The target is Tuliposide A-converting enzyme 2, from Cyperoideae.

Target sequence: MDTDKEIQFEFYPTITVYKSGRIERFSRQTVPASVNPATGVTSKDVVIYSSTGLWVRLYLPKLTNPSEHKLSVVVYYHGGAFMIGSAADSLNHNYLNRLVADANIIAVSVDYRLAPEYPLPIGYDDSMAAF

Starting minibinder sequence: SLVVALVEMLAAFLEDNEKLYPVIIVYPDGDIDVYITPTDDFDEYIPDDDVTVTVFELENGSKIVVIEYN

A model of the two together, with the target as the first chain:
Amino acid sequence: MDTDKEIQFEFYPTITVYKSGRIERFSRQTVPASVNPATGVTSKDVVIYSSTGLWVRLYLPKLTNPSEHKLSVVVYYHGGAFMIGSAADSLNHNYLNRLVADANIIAVSVDYRLAPEYPLPIGYDDSMAAF
Amino acid sequence: SLVVALVEMLAAFLEDNEKLYPVIIVYPDGDIDVYITPTDDFDEYIPDDDVTVTVFELENGSKIVVIEYN
């Protein structure tokens, strides 16, 4: 039997795990960190724990000089049930650029590690470590 | 840590830009507020409570101040 074609576990269309250990995931479009030209919001990817490679995408609103600015910090966890997605997903990136510009906050989008390569509670631990 | 990541991002942003003086306040519950000011006067942000104050000076004269509740 070809174990690379025989399904061990499937949550269609999110993830399929084959008996060979091969994993197929629903692929979301990703985009790089950038300065958003419409809003001036700056995003940057930063590794916050080198031992695990845990990283975040930080979003900083356009800073102006006229007076004191208060910026609350909001931590954001992408959807995907700890099995798909990343901090770089285009839908989350577009949302956070808008949120940061409109609310004048700093956002921290956490790239937590995914099951099944990293079984739970690893993704929970990553989420807590970012907080 | 998140605080270190914030300091690194703000430092990179400020390095070749405006002289600004961010004050990062880390509360006992883990909440973080960031104040961006044009003046180098962070004394007004220091509470009466027991806190640790760390000052990061940048090459362009900007400062980043972290105030952490103990």
């Amino acid at each position: 039997m070809d174990t690379d074609k025989e399904i061990q576990f499937e949550f269609y269309p999110t993830i399929t795990v084959y008996k060979s250990g091969r994993i197929e995931r629903f692929s979301r479009q990703t985009v790089p960190a950038s300065v958003n030209p419409a809003t001036g919001v700056t995003s940057k990817d930063v590794v916050i724990y080198s031992s695990t490679g845990l990283w975040v995408r930080l979003y900083l609103p356009k800073l102006t000089n006229p007076s004191e600015h208060k910026l609350s910090v909001v931590v954001y966890y992408h959807g995907g049930a700890f099995m798909i997605g990343s901090a770089a997903d285009s839908l989350n990136h577009n949302y956070l650029n808008r949120l940061v510009a409109d609310a004048n906050i700093i956002a921290v989008s956490v790239d937590y590690r995914l099951a099944p390569e990293y079984p739970l509670p690893i993704g929970y631990d990553d989420s807590m470590a970012a907080f | 840590s998140l605080v270190v990541a914030l300091v690194e991002m703000l430092a990179a942003f400020l390095e070749d830009n405006e002289k600004l003086y961010p004050v990062i306040i880390v509360y006992p519950d883990g909440d973080i507020d960031v104040y961006i000011t044009p003046t180098d006067d962070f004394d007004e942000y220091i509470p009466d409570d027991d806190v640790t104050v760390t000052v990061f000076e940048l090459e362009n004269g900007s400062k980043i101040v972290v105030i952490e509740y103990n």

All structures and changes in binding described here are computed predictions, and none has been confirmed by measurement.

## Round 1: Glu18

Does p.Glu18Met hurt or help binding to the target? Neither, by prediction, so the starting design remains the parent. The binder's loop residue Glu18 has no stable target contact, and methionine only grazes the target's Leu63, apparently too little to matter.

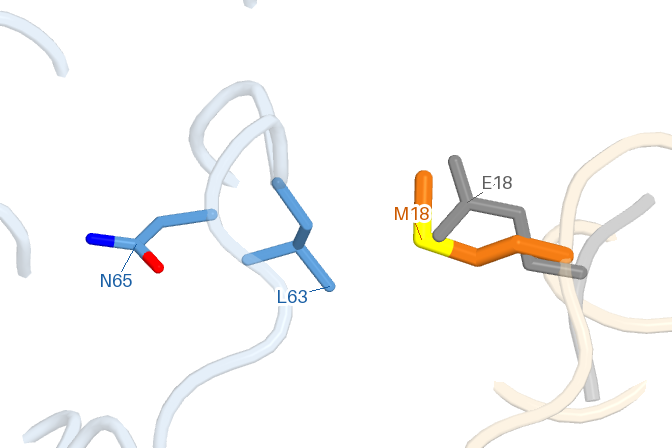
Close-up of p.Glu18Met near target Leu63 and Asn65, with the old side chain gray, the new one orange and target residues blue. These views use one predicted model apiece and draw its polar contacts as dashes; the discussion ignores those that don't recur across predictions.

## Round 2: Glu44

Does p.Glu44Val weaken the interaction? Yes, it is predicted to, and the parent stays. Valine removes a negative charge from a binder loop near the target's Glu68, which might seem helpful. However, the binder's Tyr35 and Tyr45 both stop packing against Glu68, and Tyr45 loses its hydrogen bond to it. These losses may outweigh any relief from repulsion.

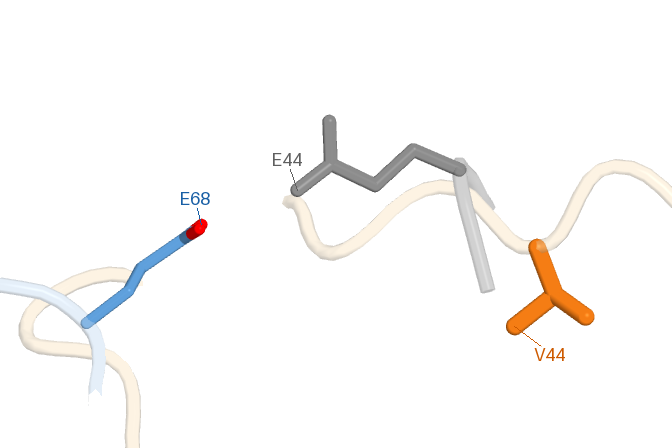
Close-up of p.Glu44Val with target Glu68.

## Round 3: Ile32

Does binding survive p.Ile32Val intact? Yes, it is modelled as intact, and the parent is retained. In the binder's second strand, valine packs against the target's Val73 as isoleucine does. Their backbone hydrogen bond disappears at no evident cost.

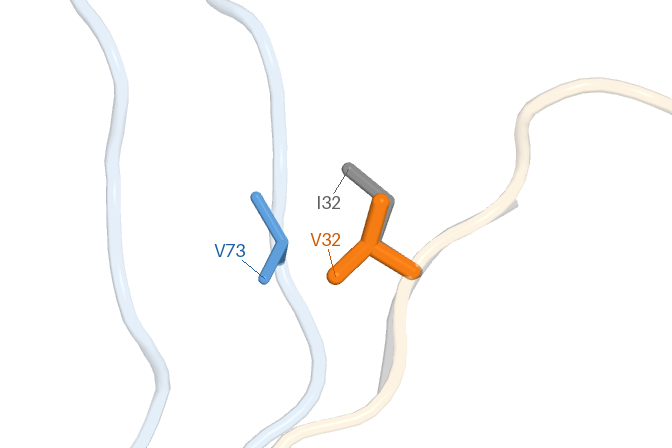
Close-up of p.Ile32Val with target Val73.

## Round 4: Ala12 and Val34

What consequence does p.Ala12Glu/p.Val34Ala have? Predicted binding is essentially unchanged, and neither substitution is kept. In the binder's first helix, glutamate turns a glancing contact with the target's Lys44 into packing and a salt bridge. In the second strand, alanine keeps the backbone hydrogen bond to target Leu71 but no longer reaches target Ile106. A gain and a loss may cancel.

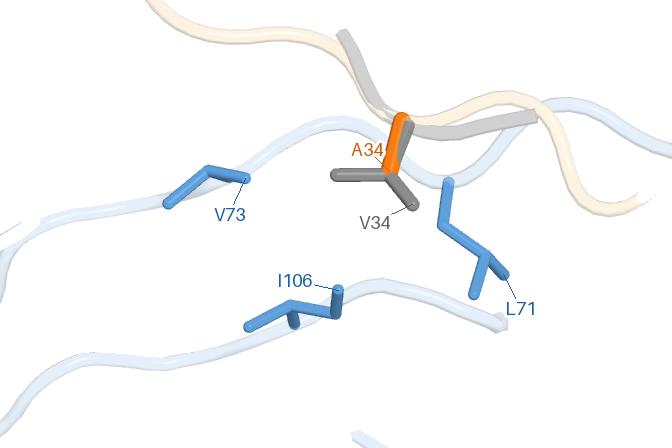
Close-up of p.Val34Ala with target Leu71, Val73 and Ile106.

## Round 5: Thr37

Is the p.Thr37Lys variant likely to gain or lose affinity? It is predicted to gain, and becomes the parent. Both residues pack against the target's Glu68 from the loop after the binder's second strand. The binder's Pro38 now joins in and its Leu6 reaches target Leu58, while its Tyr35 and Tyr45 stop packing on Glu68. A positive charge plausibly suits this acidic spot, but no salt bridge appears, so the cause is uncertain.

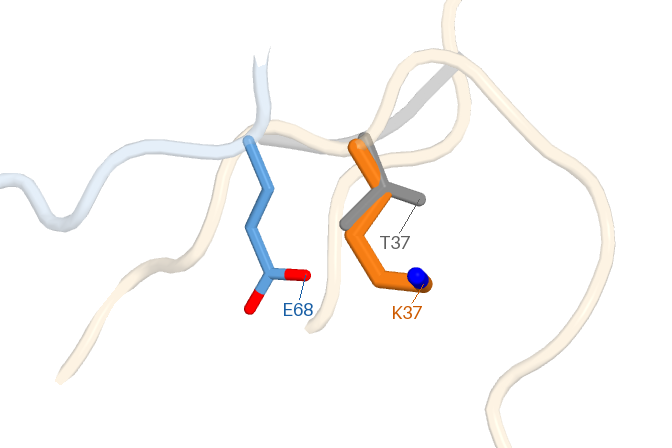
Close-up of p.Thr37Lys with target Glu68.

## Round 6: Leu2

Does p.Leu2Ile improve affinity? No, computed affinity is steady, and the parent stands. At the start of the binder's first helix, isoleucine preserves leucine's packing against the target's Val108 and adds target Ala130. Either hydrophobic shape seems to fit.

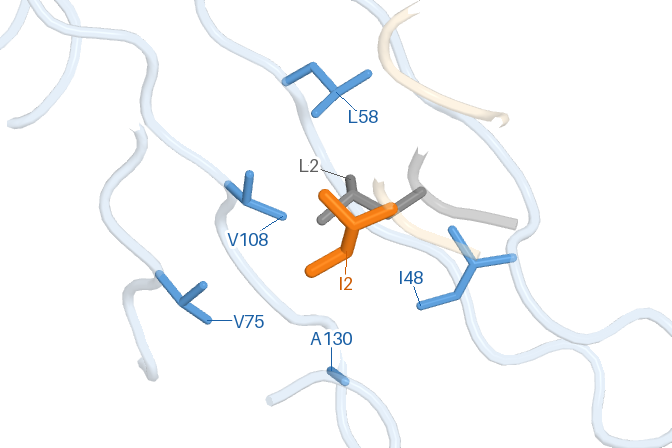
Close-up of p.Leu2Ile with target Ile48, Leu58, Val75, Val108 and Ala130.

## Round 7: Phe13

Does p.Phe13Tyr hurt or help binding? The prediction is that it helps, and it is carried forward with Lys37. This ring in the binder's first helix still packs against the target's Leu60 and Leu63, and tyrosine adds a hydrogen bond to the Leu63 backbone. Gaining a polar anchor while keeping the ring's packing probably explains the improvement. Elsewhere, the binder's Ser1 regains a backbone hydrogen bond to target Ile48, while its Leu6 loses its target packing.

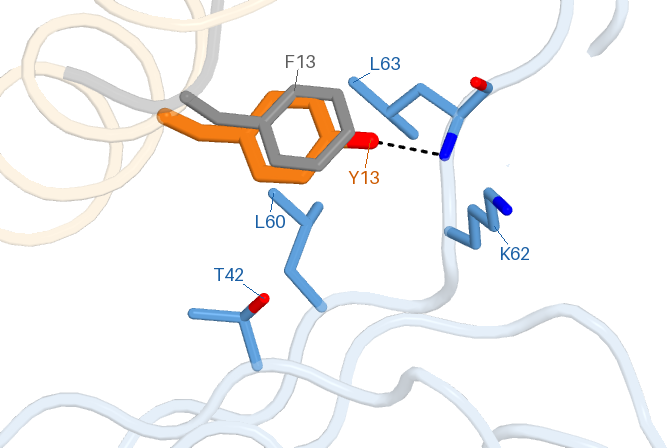
Close-up of p.Phe13Tyr with target Thr42, Leu60, Lys62 and Leu63.

## Round 8: Leu10 and Lys37

Does p.Leu10Phe/p.Lys37Val weaken the interaction? No, the modelled interaction is essentially unaffected, and the parent is unchanged. In the binder's first helix, phenylalanine keeps leucine's contact with the target's Leu60 and extends to target Ile106. Valine in the loop gives up lysine's contact with target Glu68. The two may offset each other, or both may matter little.

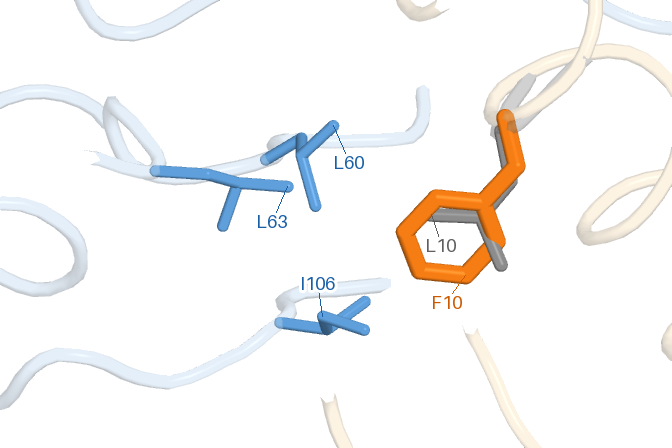
Close-up of p.Leu10Phe with target Leu60, Leu63 and Ile106.

## Round 9: Pro38

Does binding survive p.Pro38Glu intact? No, it is predicted to weaken, so proline stays. Proline nestles against the target's Pro66, Ser67 and Glu68, whereas glutamate makes no lasting contact. The binder's neighboring Lys37 also loses Glu68. Repulsion between the two glutamates may push these loops apart.

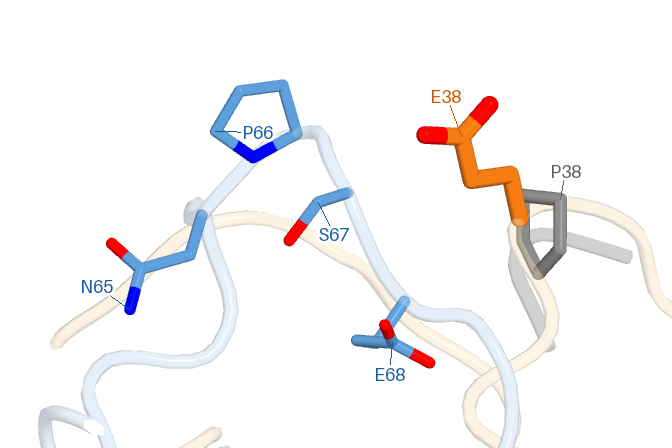
Close-up of p.Pro38Glu with target Asn65, Pro66, Ser67 and Glu68.

## Round 10: Met9 and Ala12

What does p.Met9Phe/p.Ala12Asp do to binding? Nothing appreciable is predicted, and the pair is set aside. In the binder's first helix, methionine packs against the target's Lys44, Leu58 and Leu60, and phenylalanine extends this to Thr42, Ser43 and Tyr59. Aspartate forms a salt bridge with target Lys44 where alanine has no stable contact. The contacts do not explain why these additions bring no gain.

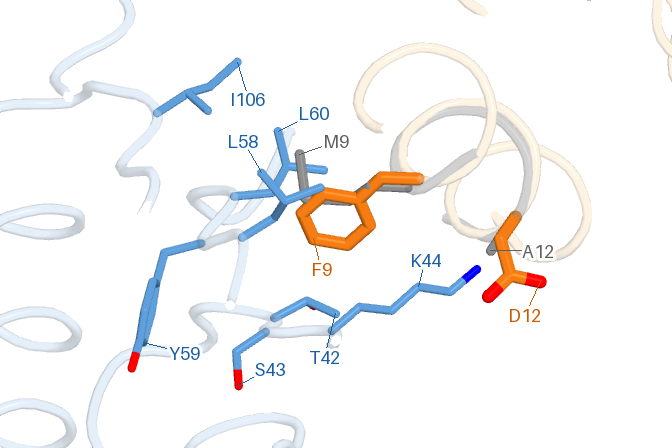
Close-up of p.Met9Phe/p.Ala12Asp with target Thr42, Ser43, Lys44, Leu58, Tyr59 and Leu60.

## Round 11: Asn17

Is the p.Asn17Gln variant likely to gain or lose affinity? Likely neither: affinity is expected to hold, and the parent remains. Neither amide at this binder loop position makes steady contact with the target.

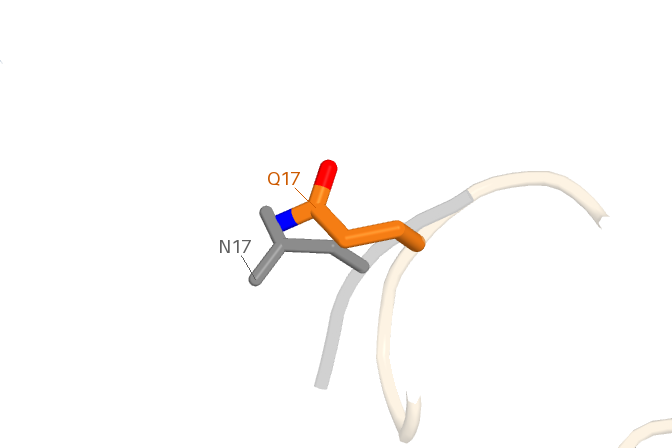
Close-up of p.Asn17Gln, with no target residue near enough to be drawn.

## Round 12: Val4 and Ala12

Does p.Val4Met/p.Ala12Asp improve affinity? Yes, predicted affinity improves, and both join Lys37 and Tyr13 in the new parent. In the binder's first helix, neither valine nor methionine at position 4 has a stable target contact. Aspartate adds a salt bridge to the target's Lys44, and the binder's Glu8 forms another as its Met9 loses contact with that lysine. This acidic pair is a plausible cause, but Asp12 also appears in the neutral round 10, and neither substitution is tested alone.

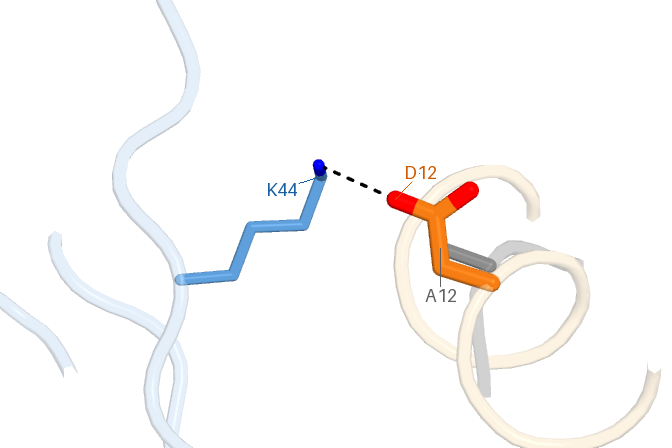
Close-up of p.Ala12Asp with target Lys44.

## Round 13: Leu2

Does p.Leu2Gln hurt or help binding? It is predicted to hurt, and leucine is kept. Glutamine still packs against the target's Val108 and adds a hydrogen bond to the backbone of target Ala130. Since isoleucine is tolerated here, the likely cost is placing a polar amide in hydrophobic surroundings.

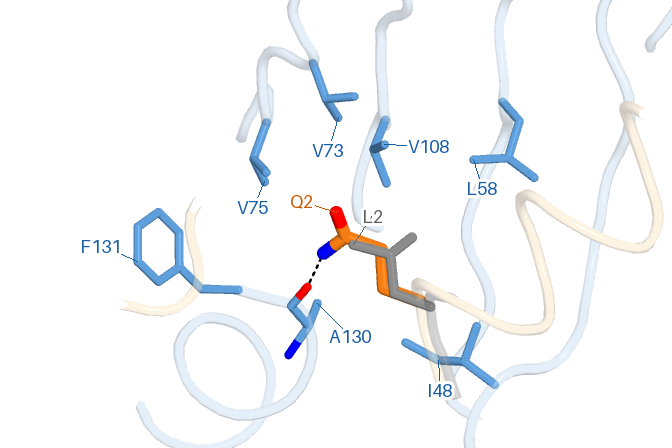
Close-up of p.Leu2Gln with target Ile48, Leu58, Val73, Val108 and Ala130.

## Round 14: Ser1

Does p.Ser1Phe weaken the interaction? Yes, the computed interaction weakens, so the parent stays. The binder's N-terminal serine makes a backbone hydrogen bond with the target's Ile48. Phenylalanine loses it and packs against target Tyr49, apparently a poor trade.

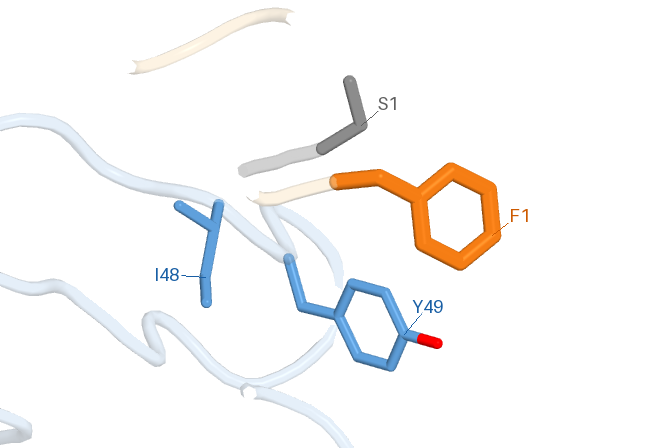
Close-up of p.Ser1Phe with target Ile48 and Tyr49.

## Round 15: Ser1

Does binding survive p.Ser1Ala intact? No, modelled binding weakens, and serine is retained. Alanine packs against the target's Ile48 and Tyr49 but also loses the backbone hydrogen bond. Both a small and a large hydrophobic residue fare worse, which suggests that serine helps position the terminus and that bulk alone is not the problem.

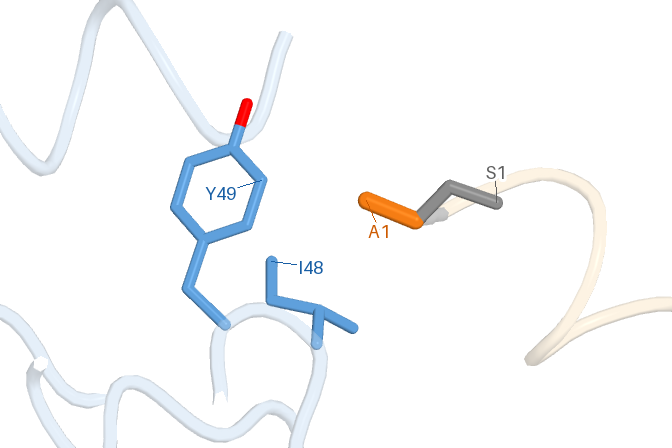
Close-up of p.Ser1Ala with target Ile48 and Tyr49.

## Round 16: Val55

What consequence does p.Val55Ile have? None is predicted, and the parent stands. Neither residue in the binder's third strand engages the target. The binder's Lys37 forms a salt bridge with target Glu68, without evident benefit.

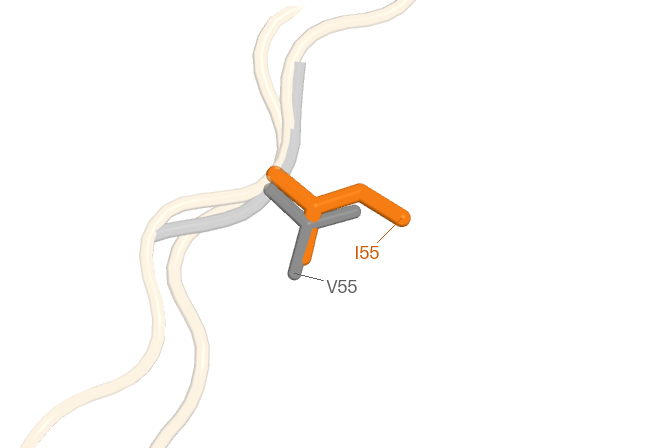
Close-up of p.Val55Ile, with no target residue near enough to be drawn.

## Round 17: Ile36

Is the p.Ile36Val variant likely to gain or lose affinity? Predicted affinity holds, and isoleucine stays. In the binder's second strand, both residues pack against the target's Leu63, His69 and Leu71 and make a backbone hydrogen bond with His69. The extra carbon appears dispensable.

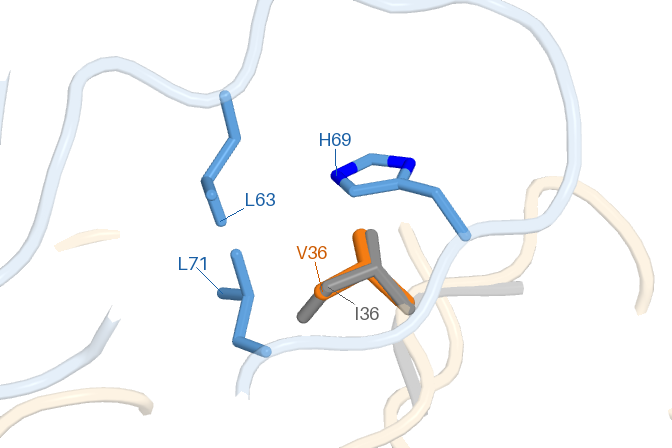
Close-up of p.Ile36Val with target Leu63, His69 and Leu71.

## Round 18: Pro38

Does p.Pro38Lys improve affinity? No, expected affinity is steady, and the parent is kept. Lysine retains proline's packing against the target's Glu68, reaches target Pro66, and adds hydrogen bonds to Glu68 and the target's Asn65 backbone. The binder's Tyr45, however, loses its hydrogen bond to Glu68. The contrast with round 9, though on an earlier parent, suggests that negative charge is the trouble there, more than the loss of proline.

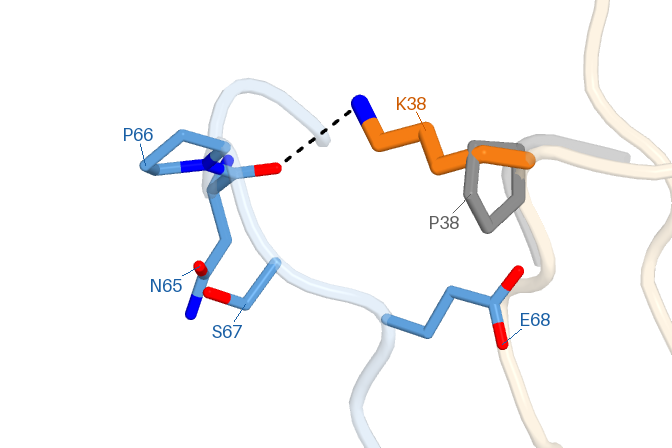
Close-up of p.Pro38Lys with target Asn65, Pro66, Ser67 and Glu68.

## The resulting design

The best design is the parent from round 12, p.Val4Met/p.Ala12Asp/p.Phe13Tyr/p.Thr37Lys. It is predicted to bind far better than the starting design, with a confidently modelled interface.

Final sequence: SLVMALVEMLADYLEDNEKLYPVIIVYPDGDIDVYIKPTDDFDEYIPDDDVTVTVFELENGSKIVVIEYN

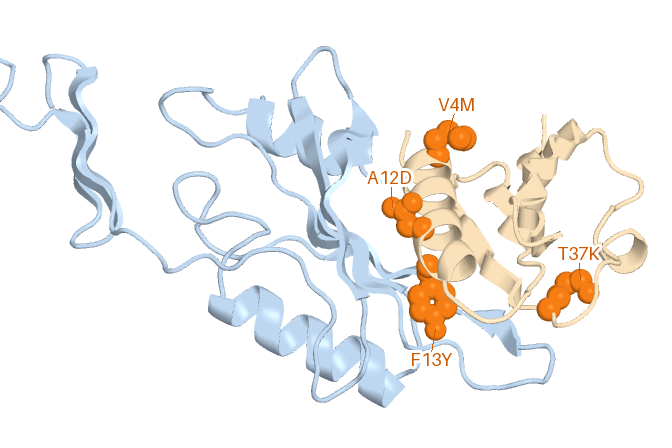
The final complex, with the target pale blue, the binder pale orange and side chains that differ from the start as orange spheres.

## What this target wants

The predictions favor a binder helix that lays hydrophobic side chains across the target's strands: leucine or isoleucine at position 2 against Val108, Ala5 against Val46, and Met9 and Leu10 against Leu60. Tyrosine is preferred at 13, where it packs against the target's Leu63 and hydrogen-bonds to its backbone. Acidic residues at 8 and 12 complement target Lys44, though their separate value is unproven.

The binder's second strand pairs with the target backbone at His69 and Leu71. It carries branched hydrophobic residues at 32, 34 and 36, with valine sufficient at 32 and 36, while its Asp33 meets target Lys70. Near target Glu68, the predictions favor lysine over threonine at binder position 37, proline or lysine at 38, and keeping the contact made by Tyr45.

They disfavor replacing the binder's Ser1 with a hydrophobic residue, glutamine at 2, glutamate at 38, and valine in place of Glu44, even though that removes a like-charge pairing.